Target, small ribosomal subunit protein uS17 from an unclassified Acidobacteriota bacterium (possibly one domain of it): MESTSKARRTTKIGIVVSDAMDKTVVVKVENLVKHKLYHRFVQRSRKFVAHDEGNGCKVGDKVQIVECRPLSKSKRFRVVRVIERAS
Starting binder, a 120-residue nanobody: EVQLVESGGGLVQAGGSLRLSCAASGFISNIFSDTWYRQAPGKEREWVAAIKGDGTIKYADSVKGRFTISRDNSKNTVYLQMNSLKPEDTAVYYCNVFELIGPNEVDEYWGQGTQVTVSS

Here is the predicted structure of the unmutated complex.
Amino acid sequence: MESTSKARRTTKIGIVVSDAMDKTVVVKVENLVKHKLYHRFVQRSRKFVAHDEGNGCKVGDKVQIVECRPLSKSKRFRVVRVIERAS
Amino acid sequence: EVQLVESGGGLVQAGGSLRLSCAASGFISNIFSDTWYRQAPGKEREWVAAIKGDGTIKYADSVKGRFTISRDNSKNTVYLQMNSLKPEDTAVYYCNVFELIGPNEVDEYWGQGTQVTVSS
Repeated sequence: MESTSKARRTTKIGIVVSDAMDKTVVVKVENLVKHKLYHRFVQRSRKFVAHDEGNGCKVGDKVQIVECRPLSKSKRFRVVRVIERAS
Repeated sequence: EVQLVESGGGLVQAGGSLRLSCAASGFISNIFSDTWYRQAPGKEREWVAAIKGDGTIKYADSVKGRFTISRDNSKNTVYLQMNSLKPEDTAVYYCNVFELIGPNEVDEYWGQGTQVTVSS
């Protein structure tokens, strides 16, 4: 019965693997998923395009990205914070 | 499964030109970006030039005006035309492709690299 007004934006944590384009990063996210056919958990690595307005993310940084309004055809995530800088 | 093969590297004198090719062995239906990187001995890999699926192109300052990136979709091939080469351009050049596989999700492919050596 209850409808919550809390934001339902998907957030993900991952490692930046590309910062070659202006205000755009590619973030690698690892998840455990249950494989329906084999009935076991497998680790999956997925890569997402995210907007980096500050253009400050570097390859290797651990970042949090959040789903947002489409910023372009392929950018529906944006970087919200850098959790850990690469050494 | 898609594999990238770079070619066109070699030895050239300063001031010369080379054209690198990066051919995909499989079908790539939706290119997000094609990027050339290079890595000189003892240095970190650096970004050189990129072309997005929408045709947007960007170059690193060190190569702007000398290098031209282009794509031939009919051949699934990306080119890097390198003119006015300098000894500082000596490196292994790598091709990197991101393919869109969802609204905001990509797969990544790398080539094996091709050596470019520019002698003075």

The target belongs to the small subunit of the ribosome. Everything below, structures and outcomes alike, comes from a structure prediction model, and no experiment has tested it. Residues are numbered sequentially along each chain.

The site on the target has three parts. One is a loop, Asp19 to Asp22, with Met21 exposed on it. Another is a set of strands carrying Val17, Ser18, Thr24, Val26 and the run Arg46, Lys47, Phe48, Val49. The last is a second loop, Lys73 to Arg76, leading into Phe77. The surface is therefore mixed: greasy patches, with positive charge at Arg46, Lys47, Lys73 and Arg76, and negative charge at Asp19 and Asp22.

In the starting model, the binder's CDR1 and CDR2 sit over the first loop, where Ser33 and Lys52 touch Met21 and Lys58 forms a salt bridge with Asp22. CDR3 runs along the strands. Its Asn104 and Val106 pair backbone to backbone with target Val49 and Lys47, and its Glu105 forms a salt bridge with Arg46. This design is the first baseline, and each candidate is compared with the baseline of its moment.

## Candidate 1: F32Y, P103G

What happens when Phe32 in CDR1, which rests against target Val49 and Ser74, becomes Tyr, while Pro103 in CDR3, only lightly in touch with the Lys73 to Arg76 loop, becomes Gly?

Prediction: this candidate is less likely to bind, by the model, and the baseline stays. The model settles on no reliable placement, so new contacts cannot be read. Glycine is more flexible than proline, which may unsettle CDR3, but the two edits are not separated.

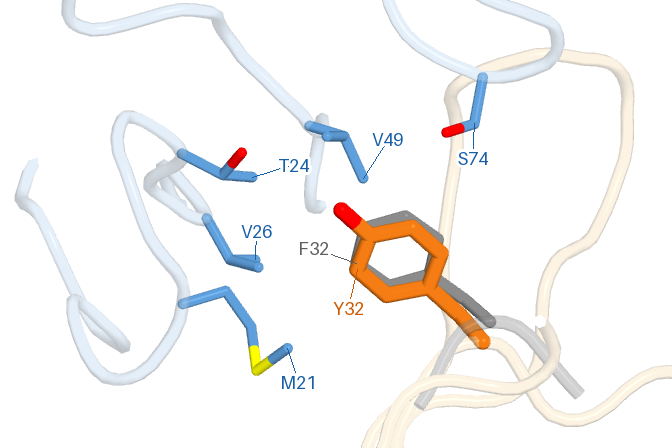
F32Y in close-up, old side chain gray, new one orange, with target residues Met21, Thr24, Val26, Val49 and Ser74 in blue. Only one of the repeated predictions is pictured each time, with dashes for its possible hydrogen bonds; the text follows the consensus of the predictions, so the two can differ.

## Candidate 2: F98K, E108Y

Phe98 in CDR3 lies against target Ser18 and Val26, and Glu108 lies against Lys47. How does the interface take Lys at 98 and Tyr at 108?

Prediction: computed binding goes down sharply, and the baseline stays. No dependable pose emerges. A likely contributor is the charge that lysine brings to a spot where an aromatic ring met Val26, though E108Y changes at the same time.

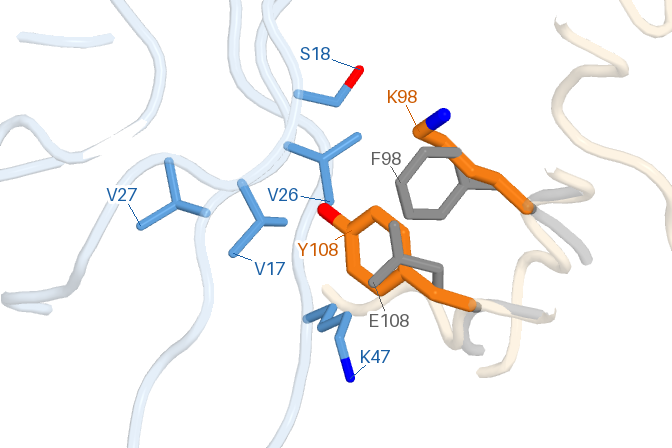
F98K and E108Y laid onto the earlier pose, with target residues Val17, Ser18, Val26, Val27 and Lys47.

## Candidate 3: F32W, E108I

Would a larger aromatic at 32, next to target Val49 and Ser74, combine well with Ile in place of Glu108 on Lys47?

Prediction: predicted affinity holds about level, so neither edit is carried forward. Trp32 spreads over Ala20, Met21, Thr24, Val49 and Ser74 and hydrogen-bonds to Ser74, while Ile108 still rests on Lys47. The wider contact brings no predicted gain, and the contacts do not show why.

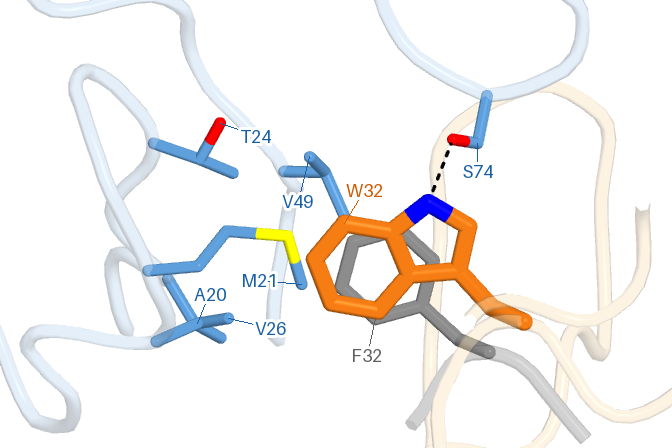
F32W in close-up, with target residues Ala20, Met21, Thr24, Val26, Val49 and Ser74.

## Candidate 4: T35N, L100F, V106E, E108F

Four edits arrive together. Thr35 in CDR1 has only slight contact with target Ala20, Leu100 touches Ser74, Val106 pairs with Lys47 through its backbone and also lies against it, and Glu108 touches Lys47. Can Asn, Phe, Glu and Phe replace them?

Prediction: the set is predicted to impair binding severely, and the baseline stays. The model cannot place the complex with confidence. With four edits at once and no readable contacts, the cause stays open.

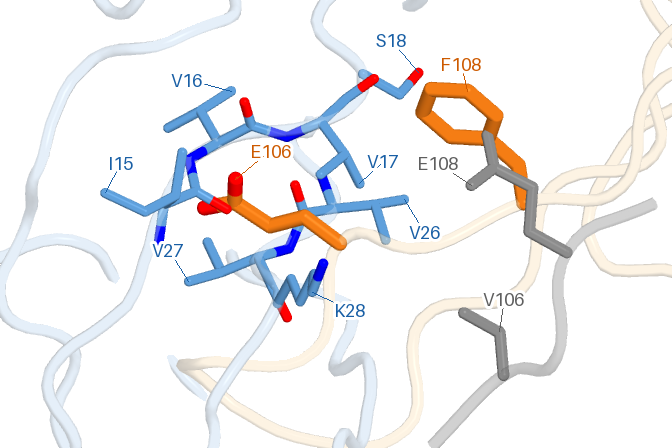
V106E and E108F laid onto the earlier pose, with target residues Ile15, Val16, Val17, Ser18, Val26, Val27 and Lys28.

## Candidate 5: F32L, K58A, F98L, P103E

Here Phe32 (on Val49 and Ser74) and Phe98 (on Ser18 and Val26) both become Leu. Lys58 in CDR2, salt-bridged to target Asp22, becomes Ala, and Pro103, at the edge of the Lys73 to Arg76 loop, becomes Glu. Does the interface tolerate this?

Prediction: predicted affinity decreases by a large margin, and the baseline stays. Again there is no trustworthy pose. Alanine has no charge to offer Asp22, which may be part of the loss, but the edits cannot be told apart.

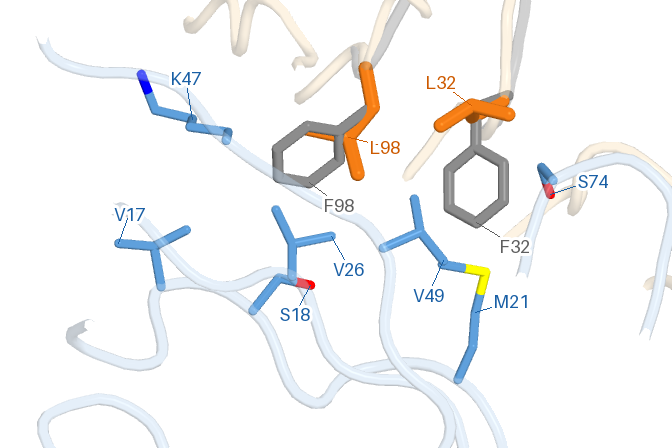
F32L and F98L laid onto the earlier pose, with target residues Val17, Ser18, Met21, Val26, Lys47, Val49 and Ser74.

## Candidate 6: K52I, E105L

Lys52 in CDR2 lies on target Met21. Glu105 in CDR3 touches Arg46 and Phe48 and forms a salt bridge with Arg46. What if both become uncharged, as Ile and Leu?

Prediction: this candidate is much less likely to bind, by the model, and the baseline stays. The new arrangement cannot be read. Leucine cannot answer the positive charge of Arg46, a plausible reason, though K52I may share in it.

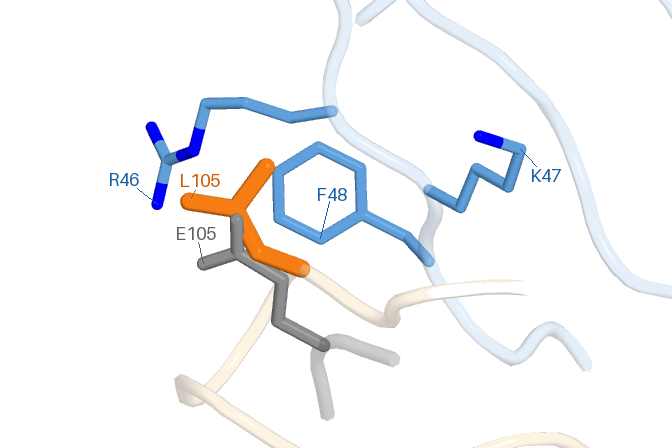
E105L laid onto the earlier pose, with target residues Arg46, Lys47 and Phe48.

## Candidate 7: F32L, S33V, N104H, V106L

Phe32 is on target Val49 and Ser74, and Ser33 is on Met21. Asn104 pairs with Val49 through its backbone and touches Arg76 and Phe77; Val106 does the same kind of pairing with Lys47. Do Leu, Val, His and Leu serve as well?

Prediction: computed binding drops a long way, and the baseline stays. No pose is reliable enough to interpret, and nothing here isolates one edit from the other three.

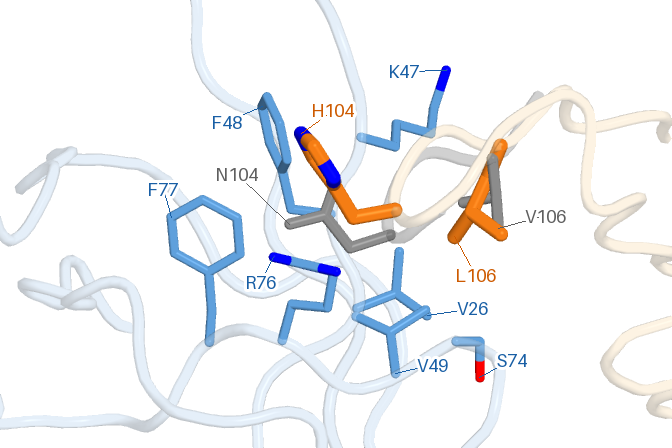
N104H and V106L in close-up, with target residues Val26, Lys47, Phe48, Val49, Ser74, Arg76 and Phe77.

## Candidate 8: V106Y

Now a single edit. Val106 holds Lys47 by backbone pairing and by side-chain contact. Is there room for Tyr?

Prediction: the edit alone is predicted to impair binding strongly, and the baseline stays. The model loses a confident placement. Tyrosine is far bulkier than valine, so a poor fit beside the strand is the likely reason.

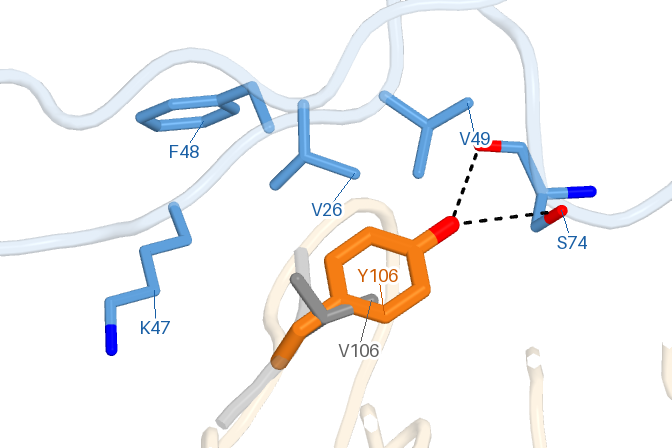
V106Y in close-up, with target residues Val26, Lys47, Phe48, Val49 and Ser74.

## Candidate 9: F32M, A50I, L100I, V106T

Phe32 (on Val49 and Ser74) becomes Met, Ala50 in CDR2 (in slight contact with Met21) becomes Ile, Leu100 (on Ser74) becomes Ile, and Val106 (on Lys47) becomes Thr. Are these milder swaps acceptable?

Prediction: predicted affinity falls heavily, and the baseline stays. There is no confident pose to examine. Threonine is close to valine in size but more polar, which may matter at 106; the other three edits remain possible causes.

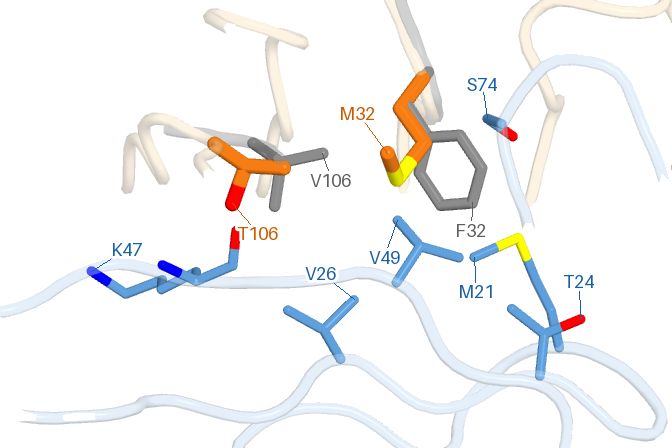
V106T and F32M laid onto the earlier pose, with target residues Met21, Thr24, Val26, Lys47, Val49 and Ser74.

## Candidate 10: S33I, K58R

Ser33 touches target Met21, and Lys58 forms a salt bridge with Asp22. What do Ile and Arg do in their places?

Prediction: this candidate is more likely to bind, by the model, and both edits enter the baseline. Ile33 still lies on Met21. Arg58 reaches the backbone of Ala20 with a side-chain hydrogen bond and covers Ala20 and Met21, although the salt bridge is no longer seen. Greasier contact with Met21 may help, but the credit is shared.

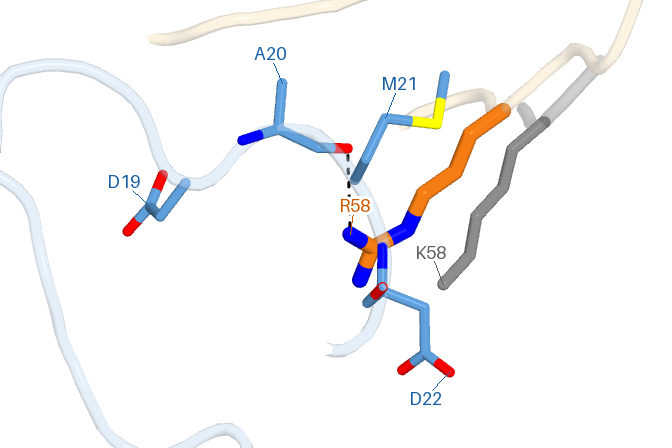
K58R in close-up, with target residues Asp19, Ala20, Met21 and Asp22.

## Candidate 11: F98K, L100I, P103V, E105A

Four CDR3 edits come together. Phe98 is on target Ser18 and Val26, Leu100 has no steady contact in this baseline, Pro103 grazes the Lys73 to Arg76 loop, and Glu105 is salt-bridged to Arg46. Does the loop hold with Lys, Ile, Val and Ala?

Prediction: computed binding goes down greatly, and the baseline stays. No reliable pose is found. Losing the negative charge opposite Arg46 is one plausible factor among the four edits.

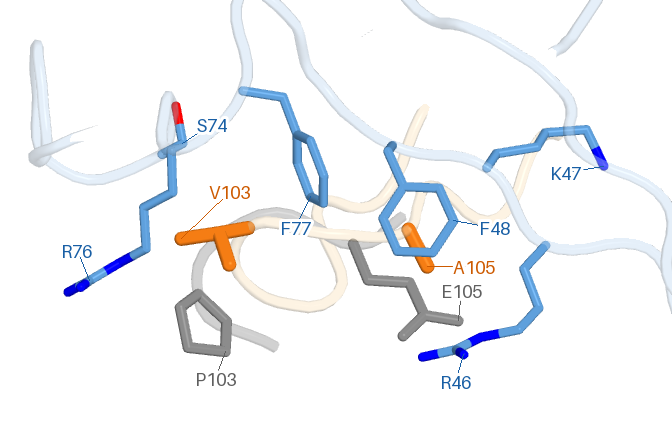
E105A and P103V laid onto the earlier pose, with target residues Arg46, Lys47, Phe48, Ser74, Arg76 and Phe77.

## Candidate 12: F32W, I51V

Phe32 lies on target Val49 in this baseline, and Ile51 in CDR2 has no steady contact. How do Trp and Val compare?

Prediction: the pair is predicted to impair binding, and the baseline stays. Trp32 touches Thr24, Val26 and Val49 and hydrogen-bonds to Ser74; Val51 still makes no steady contact. The contacts look richer, so they do not explain the loss.

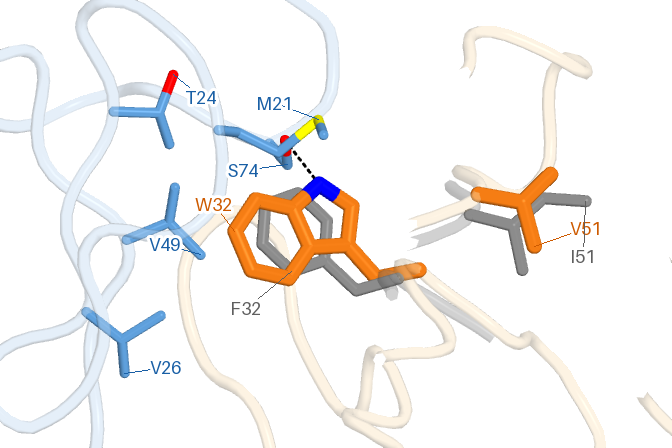
F32W and I51V in close-up, with target residues Met21, Thr24, Val26, Val49 and Ser74.

## Candidate 13: N104S

Asn104 pairs with Val49 through its backbone, and it touches Arg76 and Phe77. Can the smaller Ser take over?

Prediction: predicted affinity increases, and N104S joins the baseline. The backbone pairing with Val49 and the contact with Phe77 remain. The serine side chain also hydrogen-bonds to the backbone of Ser74 and Arg76, and Leu100 regains its contact with Ser74. Those added polar bonds are the likely reason, and here the edit stands alone.

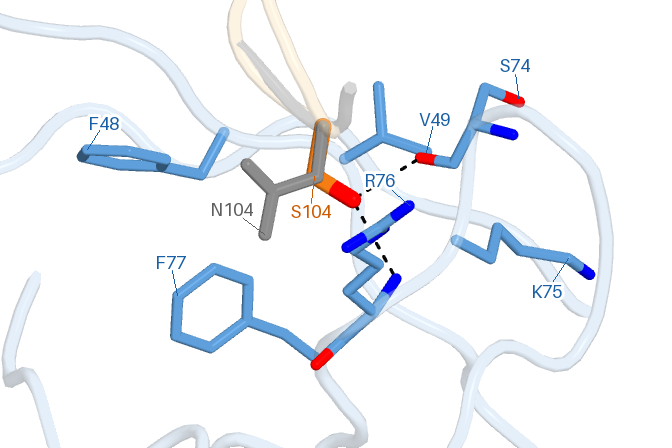
N104S in close-up, with target residues Phe48, Val49, Ser74, Lys75, Arg76 and Phe77.

## Candidate 14: L100Y

Leu100 rests on target Ser74. Does an aromatic side chain with a hydroxyl do better there?

Prediction: no real change in computed binding, so the baseline keeps Leu100. Tyr100 only brushes Val49. Phe32 gains Val26 but leaves Ser74, Val106 gains Val49, and Arg58 loses a bond to the backbone of Met21. Gains and losses may simply offset each other.

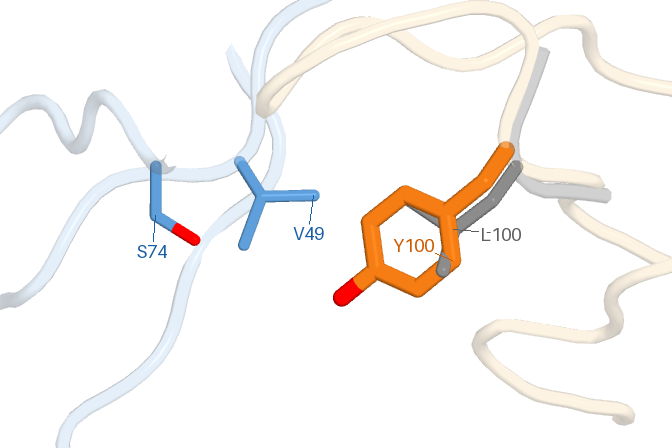
L100Y in close-up, with target residues Val49 and Ser74.

## Candidate 15: F32L

Phe32 touches target Met21, Thr24, Val49 and Ser74 in this baseline. What does Leu do alone?

Prediction: the model sees the two designs as about equal, and the baseline keeps Phe32. Leu32 touches only Met21, and Arg58 drops a hydrogen bond to the backbone of Asp19. Contact with Met21, which both side chains make, may be the part that counts.

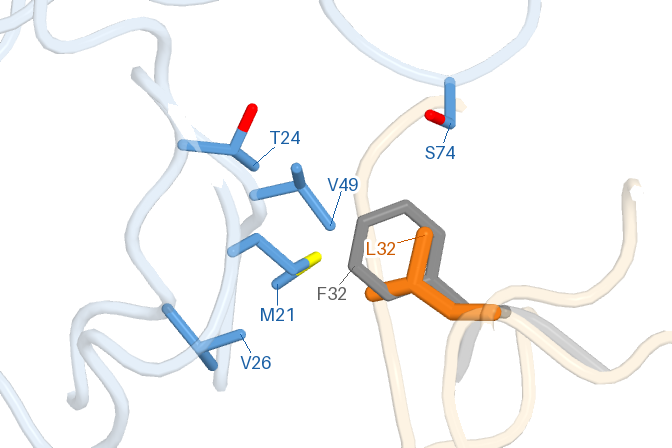
F32L in close-up, with target residues Met21, Thr24, Val26, Val49 and Ser74.

## Candidate 16: I28L, F32L, I33V, K52R

Ile28 in CDR1 and Lys52 have no steady target contact in this baseline. Phe32 spans Met21, Thr24, Val49 and Ser74, and Ile33 lies on Met21. What follows from Leu, Leu, Val and Arg?

Prediction: the set is predicted to improve binding, and all four edits enter the baseline. Leu32 and Val33 both touch Met21, Arg52 now lies on it too, and the framework residue Trp47 gains a hydrogen bond to Asp19. Arg52's new contact may contribute. F32L alone left the prediction level, but the other edits are not separated.

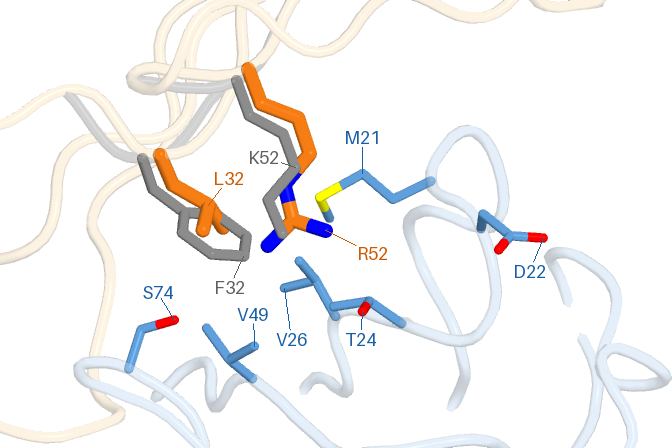
F32L and K52R in close-up, with target residues Met21, Asp22, Thr24, Val26, Val49 and Ser74.

## Candidate 17: E108Y

Glu108 touches target Lys47 and, in this baseline, forms a salt bridge with it. Can Tyr replace it?

Prediction: this edit makes the design less likely to bind, by the model, and the baseline stays. Tyr108 still lies on Lys47, but the salt bridge is gone, the likely reason. Trp47 also loses its bond to Asp19, while Ser104 gains contact with Arg76.

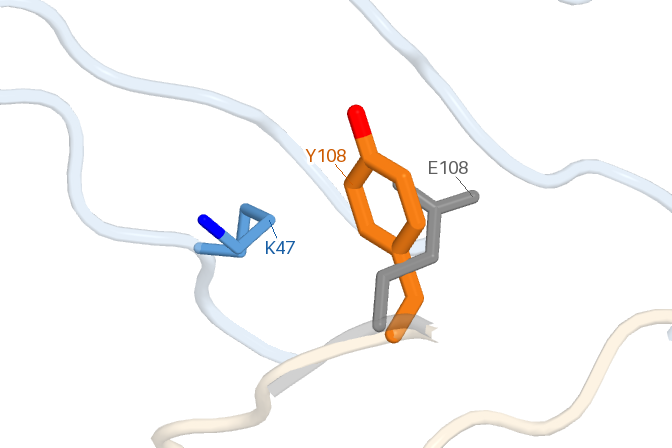
E108Y in close-up, with target residue Lys47.

## The final design

Final design: EVQLVESGGGLVQAGGSLRLSCAASGFLSNILVDTWYRQAPGKEREWVAAIRGDGTIRYADSVKGRFTISRDNSKNTVYLQMNSLKPEDTAVYYCNVFELIGPSEVDEYWGQGTQVTVSS

The best design overall is the one from candidate 16. It differs from the start by I28L, F32L, S33V, K52R, K58R and N104S, and the model rates it far more likely to bind than the start, with a confident interface.

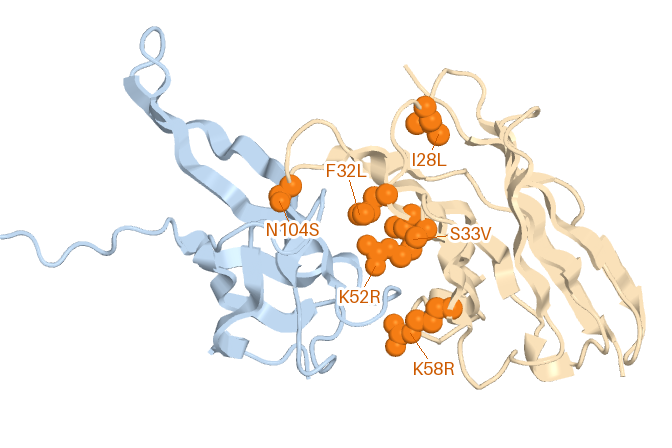
The whole final complex, target pale blue and binder pale orange, with the side chains that differ from the start as orange spheres.

## What this target wants from a binder

Around Met21, the predictions favor hydrophobic side chains at 32 and 33 and arginine at 52 and 58. Arg58 also hydrogen-bonds to the loop's backbone. The gains at 33, 52 and 58 came in groups, so each one's share is uncertain. Position 32 is forgiving: Leu matches Phe, and Trp's extra contacts never bring a predicted gain.

Along the strands, Val106 is the clearest position to leave alone. Tyr fails there by itself, and Glu, Leu and Thr appear only in sets that fare far worse. Keeping Phe98 on Ser18 and Val26 is also favored, since Lys and Leu there occur only in failing sets.

The positive strand favors negative partners: Glu105 for Arg46 and Glu108 for Lys47. Removing Glu105 always accompanies a large predicted loss, though never alone. Tyr at 108 costs binding by itself, while Ile, tested with F32W before the salt bridge was seen, left the prediction level.

Near the second loop, a small polar Ser104 is the best-supported choice, because that edit was tested alone. Leu100 can become Tyr with little predicted effect. Pro103 is best kept for now, as each replacement sits in a losing set, but its own role is unresolved.

What to avoid, then, is bulk at 106, loss of negative charge opposite Arg46 and Lys47, and the assumption that more contacts mean stronger predicted binding.